# Editing an antibody against arsenate reductase

The target is arsenate reductase: MQIYHNPRCSKSRTALEQAEAFAEKQGESLEVIEYLKTPPTLAELKTLAKQLDTPLRSLVRENEDEYAQLNLAAASDDALLKAIAEHPKLLQRPVLVRDGKATIGRTPEALDAFLK

The starting antibody Fv, numbered sequentially along each chain, is: VH: QVQLVQSGAEVKKPGASVKVSCKASGYTFTSFEIHWVRQAPGQGLEWMGTIVIKRDFINYAQKFQGRVSMTRDTSTSTVYMELSSLRYEDTAVYYCARQASLRIRTPDGYLPTGLDYWGQGTLVTVSS VL: QSVLTQPASVSGSPGQSITISCTGTSSNVIDEDDLSWYQQHPGKAPKLMIYELSKRPSGVSSRFSGSKSGNTASLTISGLQAEDEADYYCFSEGDFDDPVFGGGTKLTVL

Predicted structure:
């Protein structure tokens, strides 16, 4: 299992704790990806987009300055993924990946549904 | 019962340092974060930083970066906030408050994700 | 200066409903999943009234409710009572900017 993590985000920290507890119970490993230090490539982002249980646009943070500066409200899916690859702080977090599926783990409901 | 008990009031001179303690009881200390929040006389609440107990991860408010240090002692369930190079404007009541790091289930859902329990506050007065 | 703007004061009479606003900026958009509200009586520590925009902790009266419209969160107090006279703060967390309290609103019950 993987988590795309930002330790400065409280929701990302909560998701990491729940993911660690789940992985320990299942006897599986958890890879923690601090995506601001180790940015995902465009290819990795395309894979995440296919695995995601929500629309691709949910992967982009709308409150970042780059969102407005790059006019991402009008952007195509390809342009969104390229923007995230070039500006990793645009990535919505946390993203959990397990068994070819991904979710944005910002709510207890999303985490509980994914980590079962 | 959940409690956060802070050390007593302090009077300091400009340029000194102060270290405030916050002792937690009645809950699993390592499952929570501790925030430090201050309030100058007649003013609003000001966030100073967060310490994640389990990972010893600290996020300092940019305003206090270089002057504030947060530590914890899991053996005594206590966190510490130290503010150095004190100025008159650092006169304030200093609070610790907890936030859940883990989704803890209750009969009604999950524990609140806000700052649900606060210490009583510690008055720090900076005076000549 | 807080990036979360609250009115300095609001007032109401017993039994009325009042609303306290908390407005972010274009670069500090309120995330409904991490907005909380705190009540503070004089000389007391703050008390959590609302978390995750609209959820009440156990023991908080249903007279308190939270909502959002655009980039403005609102705390609504129905059936206003004398003990509701206090200061009220919104609080929002961010990744790249520090977590921040609103400037605070003094509620007076007339």
């Amino acid at each position: 299992m993987q988590i795309y993590h930002n330790p400065r985000c409280s929701k990302s920290r909560t998701a990491l704790e729940q993911a660690e507890a789940f992985a320990e119970k299942q006897g599986e490993s958890l890879e923690v990806i601090e995506y601001l230090k180790t940015p995902p490539t465009l290819a990795e982002l395309k894979t995440l987009a296919k695995q995601l249980d929500t629309p691709l646009r949910s992967l982009v943070r709308e409150n970042e300055d780059e969102y407005a500066q790059l006019n991402l409200a009008a952007a195509s899916d390809d342009a969104l993924l390229k923007a995230i690859a070039e500006h990793p702080k645009l990535l919505q977090r946390p993203v959990l990946v397990r068994d070819g599926k991904a979710t944005i783990g910002r709510t207890p409901e999303a985490l509980d549904a994914f980590l079962k | 019962q959940v409690q956060l008990v802070q050390s007593g009031a302090e009077v300091k001179k400009p340029g000194a340092s102060v270290k405030v303690s916050c002792k937690a009881s009645g809950y699993t200390f390592t499952s929570f974060e501790i925030h430090w929040v201050r309030q100058a006389p007649g003013q609003g609440l000001e966030w100073m930083g967060t310490i994640v107990i389990k990972r010893d991860f600290i996020n300092y408010a940019q305003k206090f970066q270089g002057r504030v240090s947060m530590t914890r002692d899991t053996s005594t369930s206590t966190v510490y906030m130290e503010l150095s190079s004190l100025r008159y404007e650092d006169t304030a009541v200093y609070y610790c408050a907890r936030q859940a790091s883990l989704r803890i289930r209750t009969p009604d859902g999950y524990l609140p994700t806000g700052l649900d329990y606060w210490g009583q506050g510690t008055l720090v007065t900076v005076s000549s | 200066q807080s990036v979360l703007t609250q009115p300095a004061s609001v007032s109401g009479s017993p039994g009325q409903s009042i609303t306290i606003s908390c407005t972010g900026t274009s670069s500090n958009v309120i995330d409904e999943d991490d907005l909380s509200w705190y009540q503070q009586h004089p000389g007391k520590a703050p008390k959590l009234m609302i978390y995750e925009l609209s959820k009440r902790p156990s023991g908080v009266s249903s007279r308190f409710s939270g909502s959002k419209s655009g980039n403005t969160a609102s705390l609504t107090i129905s059936g206003l009572q004398a003990e509701d006279e206090a200061d009220y703060y919104c609080f929002s967390e961010g990744d790249f900017d520090d977590p921040v309290f609103g400037g605070g609103t003094k509620l007076t019950v007339l």

Every structure and binding effect here is a computed prediction, plausible but unmeasured.

## Heavy-chain F57Y

Heavy-chain F57, in CDR-H2, rests against target P7. Does F57Y compromise predicted binding relative to the starting design, our first template?

No, it roughly matches it, and the template stays. Tyrosine keeps the P7 contact, suggesting that either ring serves.

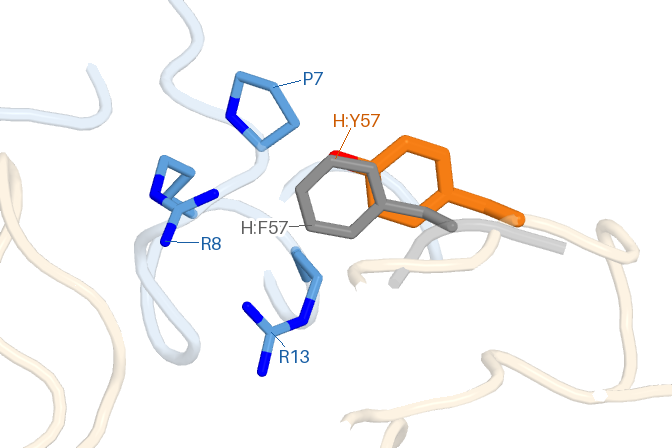
Heavy-chain F57Y near target P7, R8 and R13, with the old side chain gray, the new one orange and target residues blue. Only one of the repeated predictions is pictured each time, with dashes for its possible hydrogen bonds; the discussion ignores those that don't recur across predictions.

## Heavy-chain T113Y

Heavy-chain T113, in CDR-H3, has no lasting target contact. Would T113Y strengthen the modelled grip?

Yes, and this becomes the template. Tyrosine lies against target S10 and K11, hydrogen-bonding to their backbone and to the S10 and T14 side chains. Its length probably bridges a gap threonine cannot. Salt bridges also appear elsewhere, to target K11, R106 and D112.

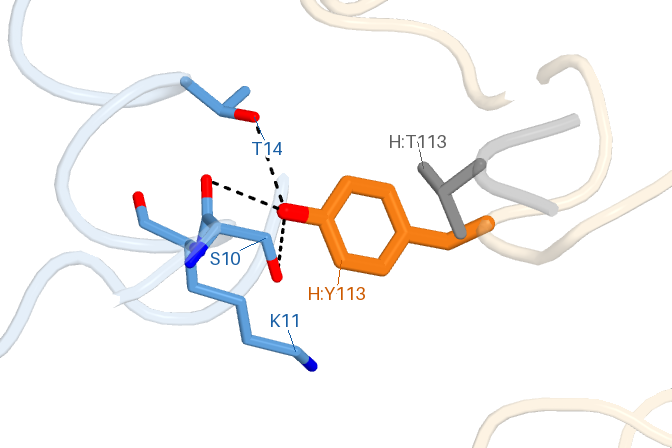
Heavy-chain T113Y near target S10, K11 and T14.

## Heavy-chain S101I and light-chain D95W

Heavy-chain S101 grazes target T14 and E17. Light-chain D95, in CDR-L3, forms salt bridges with target R61 and R93 and hydrogen bonds with N6 and R8. What do S101I and D95W together do to recognition?

Predicted recognition suffers. Isoleucine meets target E17, while tryptophan lies against R61 and N63 without aspartate's polar bonds. Losing those may be costly, but this pair cannot separate the edits.

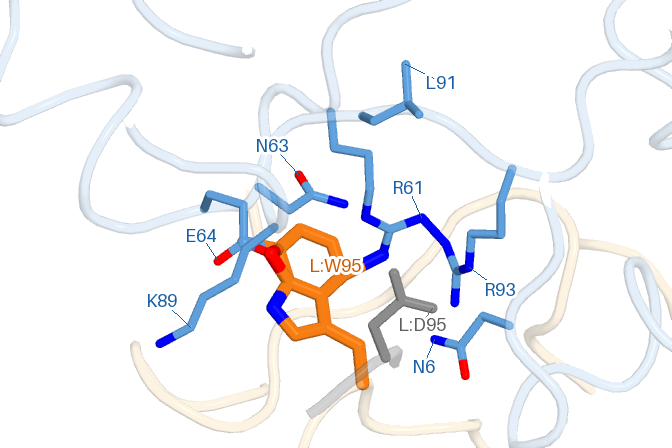
Light-chain D95W near target N6, R61, N63 and R93.

## Light-chain E93F

Light-chain E93, in CDR-L3, hydrogen-bonds to target S10. Which direction does binding move with E93F?

Sharply downward, in the prediction. No reliable bound arrangement emerges, so there are no new contacts to read. A nonpolar ring may be a poor substitute for a carboxylate here.

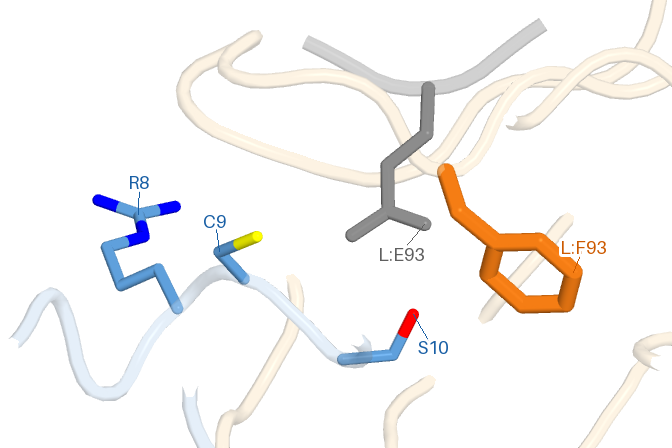
Light-chain E93F near target R8, C9 and S10.

## Light-chain D95W

Light-chain D95 pairs with target R61 and R93 but also sits near the like-charged E64. Does D95W alone leave the target bound more firmly?

No, far less firmly by prediction, and the antibody's placement becomes uncertain. Aspartate's salt bridges and hydrogen bonds apparently outweigh any repulsion. This edit could account for the earlier pair's decline.

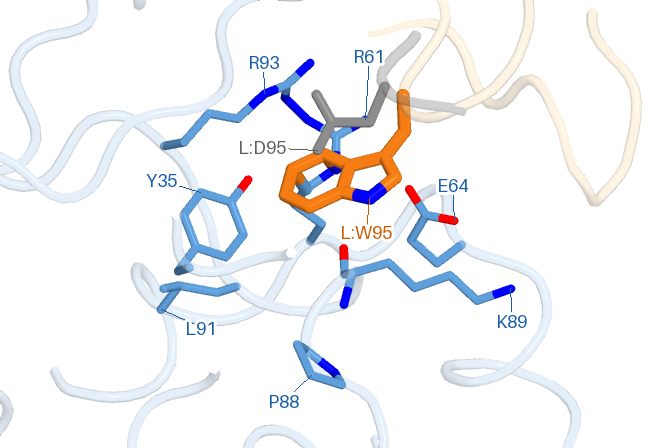
Light-chain D95W near target R61, E64 and R93.

## Heavy-chain S101Y and light-chain G94W

Heavy-chain S101 only brushes target T14 and E17, as light-chain G94 does target R61 and R93. Do S101Y and G94W compromise binding?

Yes, predicted binding weakens. Tyrosine lies against target R13 and E17 and hydrogen-bonds to T14 and E17, while tryptophan hardly reaches N63. These contacts do not explain the decline. Replacing glycine might strain CDR-L3, but neither edit is isolated.

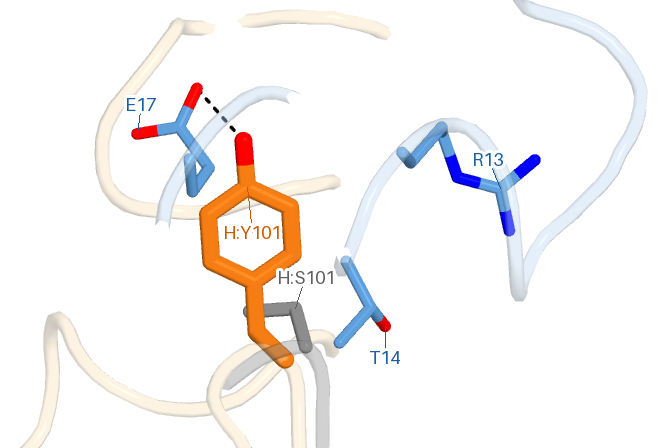
Heavy-chain S101Y near target R13, T14 and E17.

## Heavy-chain E33D and R103Y

Heavy-chain E33, in CDR-H1, forms a salt bridge with target R13, and heavy-chain R103, in CDR-H3, leans on target P108. Would E33D with R103Y strengthen the grip?

No, the modelled grip weakens. Aspartate keeps the bridge, and tyrosine touches target T14, T107, P108 and L111 and bonds to the R106 backbone. However, heavy-chain Y113 loses its bond to target S10's side chain. Either edit could be responsible.

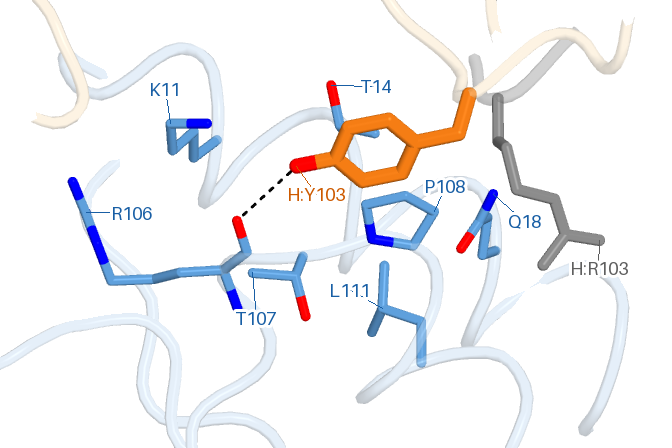
Heavy-chain R103Y near target T14, R106, T107, P108 and L111.

## Heavy-chain R103Q

Heavy-chain R103 rests against target P108. How does R103Q alone affect recognition?

Predicted recognition suffers badly. Glutamine hydrogen-bonds to target Q18 and touches P108 and L111, but heavy-chain Y113 lets go of target S10 entirely. Arginine's reach or charge may help position CDR-H3, which would fit the tyrosine variant too.

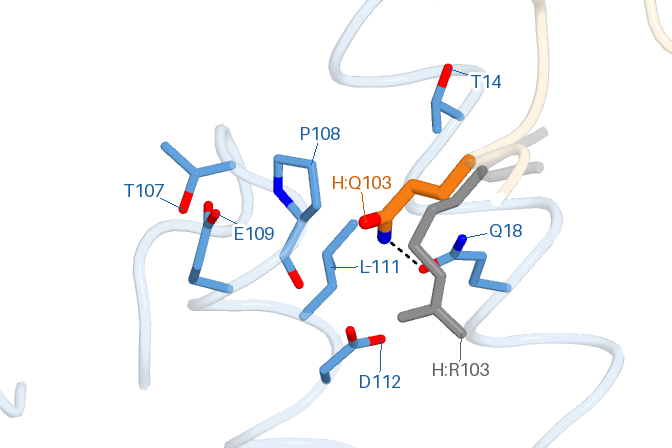
Heavy-chain R103Q near target Q18, P108 and L111.

## Heavy-chain L102N

Heavy-chain L102, in CDR-H3, lies against target E17. Which way does binding go with L102N?

Downward, the prediction says. Asparagine still touches E17, yet heavy-chain Y113 again loses target S10. A nonpolar side chain may seat the loop better against this helix.

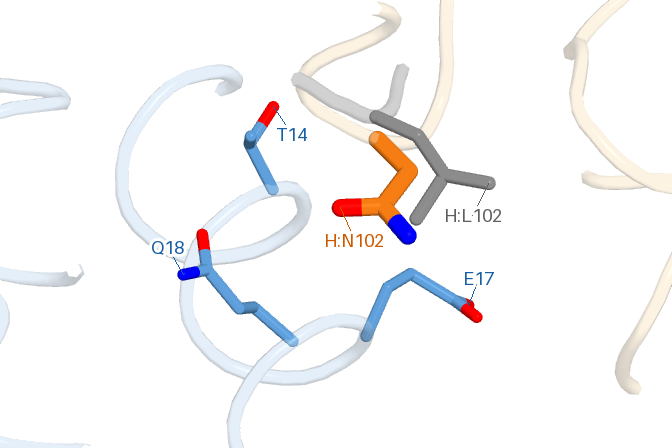
Heavy-chain L102N near target T14, E17 and Q18.

## Heavy-chain F57I

In the current template, heavy-chain F57 touches target P7 and R13. Is the target held more firmly with F57I?

No, the predicted hold is looser. Isoleucine makes no lasting contact, and hydrogen bonds from heavy-chain N59 to target R8 and heavy-chain Y113 to target S10 disappear. Since tyrosine is tolerated, a flat aromatic face probably matters more than hydrophobicity alone.

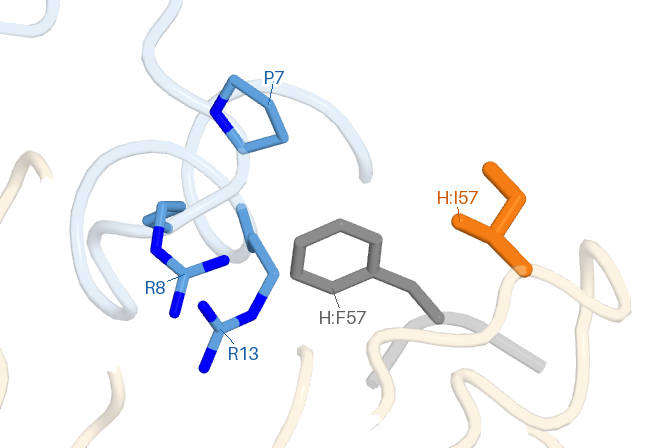
Heavy-chain F57I near target P7, R8 and R13.

## Heavy-chain L102I

Return to heavy-chain L102 and its contact with target E17. Does L102I compromise binding?

No, it is a predicted improvement and becomes the template. Isoleucine touches both target E17 and Q18, and the backbone of neighbouring heavy-chain R103 now bonds to Q18. Branching nearer the backbone may improve the fit while keeping the nonpolar character asparagine lacks.

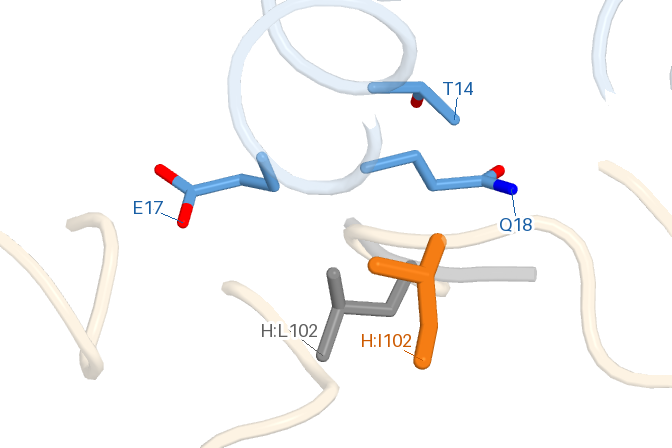
Heavy-chain L102I near target T14, E17 and Q18.

## Light-chain E93A

Light-chain E93 now lies against target S10, bonding to its backbone and side chain. Would E93A tighten the grip?

No, the computed grip is far weaker, with no dependable placement. Small alanine fares as poorly as large phenylalanine, so the missing carboxylate is a likelier cause than crowding.

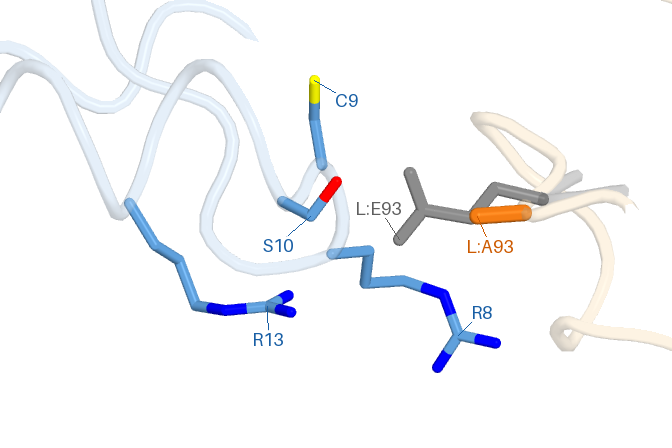
Light-chain E93A near target R8, C9, S10 and R13.

## Heavy-chain E33Y and I102L

Heavy-chain E33 pairs with target R13, while heavy-chain I102 touches target E17 and Q18. What happens to recognition with E33Y and I102L?

Predicted recognition falls steeply, and the antibody shifts. Tyrosine touches R13 but cannot form a salt bridge, and leucine touches only E17. Undoing the isoleucine gain probably contributes, as may losing the charge pair, but their shares are unknown.

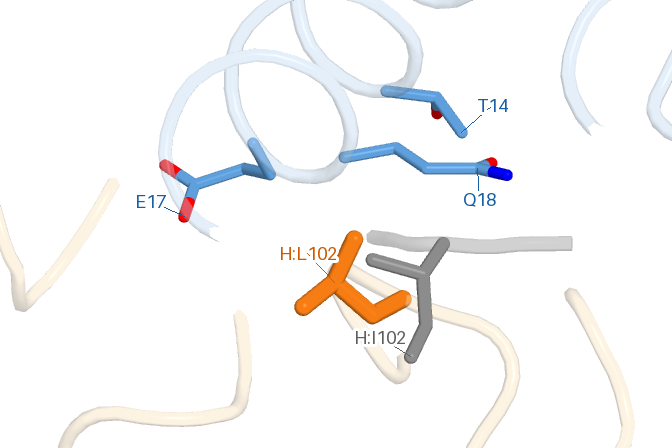
Heavy-chain I102L near target T14, E17 and Q18.

## Heavy-chain F57Y and Q99K

Heavy-chain F57 touches target P7 and R13, and heavy-chain Q99, in CDR-H3, just grazes target S10. Where does binding move with F57Y and Q99K?

Strongly upward in the prediction, and both edits enter the template. Tyrosine keeps the ring's contacts. Lysine hydrogen-bonds to S10, while heavy-chain Y113 and light-chain E93 give up their bonds to that side chain. Heavy-chain R103 gains a bond to the target R106 backbone, and heavy-chain Y110 meets target D112. F57Y's earlier neutrality points toward lysine, but Q99K is never tested alone.

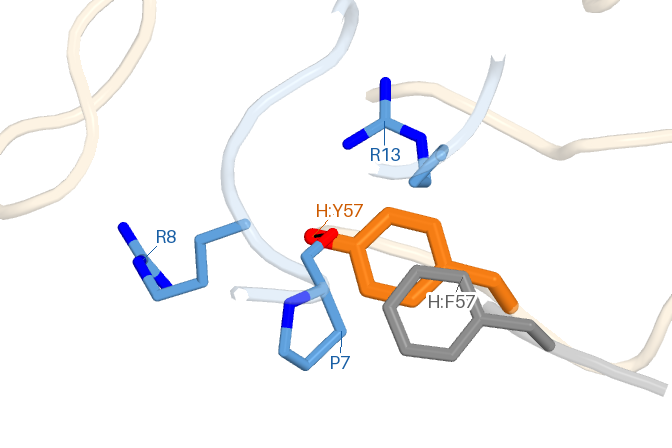
Heavy-chain F57Y near target P7, R8 and R13.

## Heavy-chain R105L

Heavy-chain R105, in CDR-H3, forms a salt bridge with target D112. Does R105L leave the target bound more firmly?

No, about as firmly by prediction, so the template stays. Leucine has no stable contact, and the newly gained contacts with target R106 and D112 also go. The bridge may be worth little because water competes well for exposed charges.

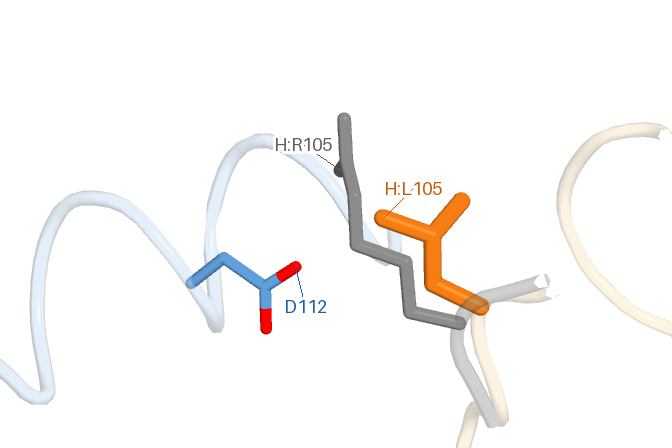
Heavy-chain R105L near target D112.

## Heavy-chain T30H

Heavy-chain T30, in CDR-H1, scarcely reaches target E17. Does T30H compromise binding?

No, predicted binding roughly matches the template, which is retained. Histidine also just skims E17, so this position is probably too peripheral to matter much.

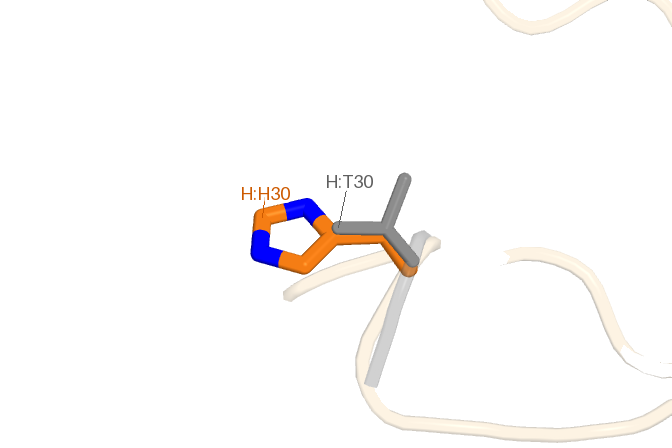
Heavy-chain T30H, with no target residue close enough to draw.

## What the predictions favor

The best design carries heavy-chain F57Y, Q99K, L102I and T113Y. It is predicted to bind far better than the start, through a confidently modelled interface.

Its sequence is: VH: QVQLVQSGAEVKKPGASVKVSCKASGYTFTSFEIHWVRQAPGQGLEWMGTIVIKRDYINYAQKFQGRVSMTRDTSTSTVYMELSSLRYEDTAVYYCARKASIRIRTPDGYLPYGLDYWGQGTLVTVSS VL: QSVLTQPASVSGSPGQSITISCTGTSSNVIDEDDLSWYQQHPGKAPKLMIYELSKRPSGVSSRFSGSKSGNTASLTISGLQAEDEADYYCFSEGDFDDPVFGGGTKLTVL

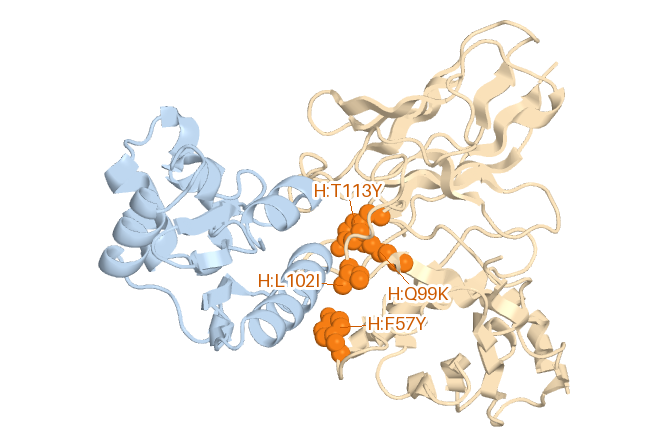
The final complex, with the target pale blue, the binder pale orange and side chains changed from the start as orange spheres.

The predictions favor a CDR-H3 fitted along the target helix from S10 to Q18. On the heavy chain, that means tyrosine at 113 for reach and hydrogen bonding, nonpolar isoleucine at 102, arginine at 103, and probably lysine at 99. Heavy-chain 57 prefers an aromatic ring against target P7 and R13, and an acid at heavy-chain 33 is probably worth keeping opposite R13.

On the light chain, the predictions favor D95 facing the target's arginine-rich loops, and E93, although its bond to target S10's side chain cannot be the whole reason. Heavy-chain 30 and 105 tolerate the edits tried. Avoid replacing the light-chain 93 and 95 acids with nonpolar residues, putting small polar side chains at heavy-chain 102, or trading heavy-chain R103 for side chains that merely touch more of the target.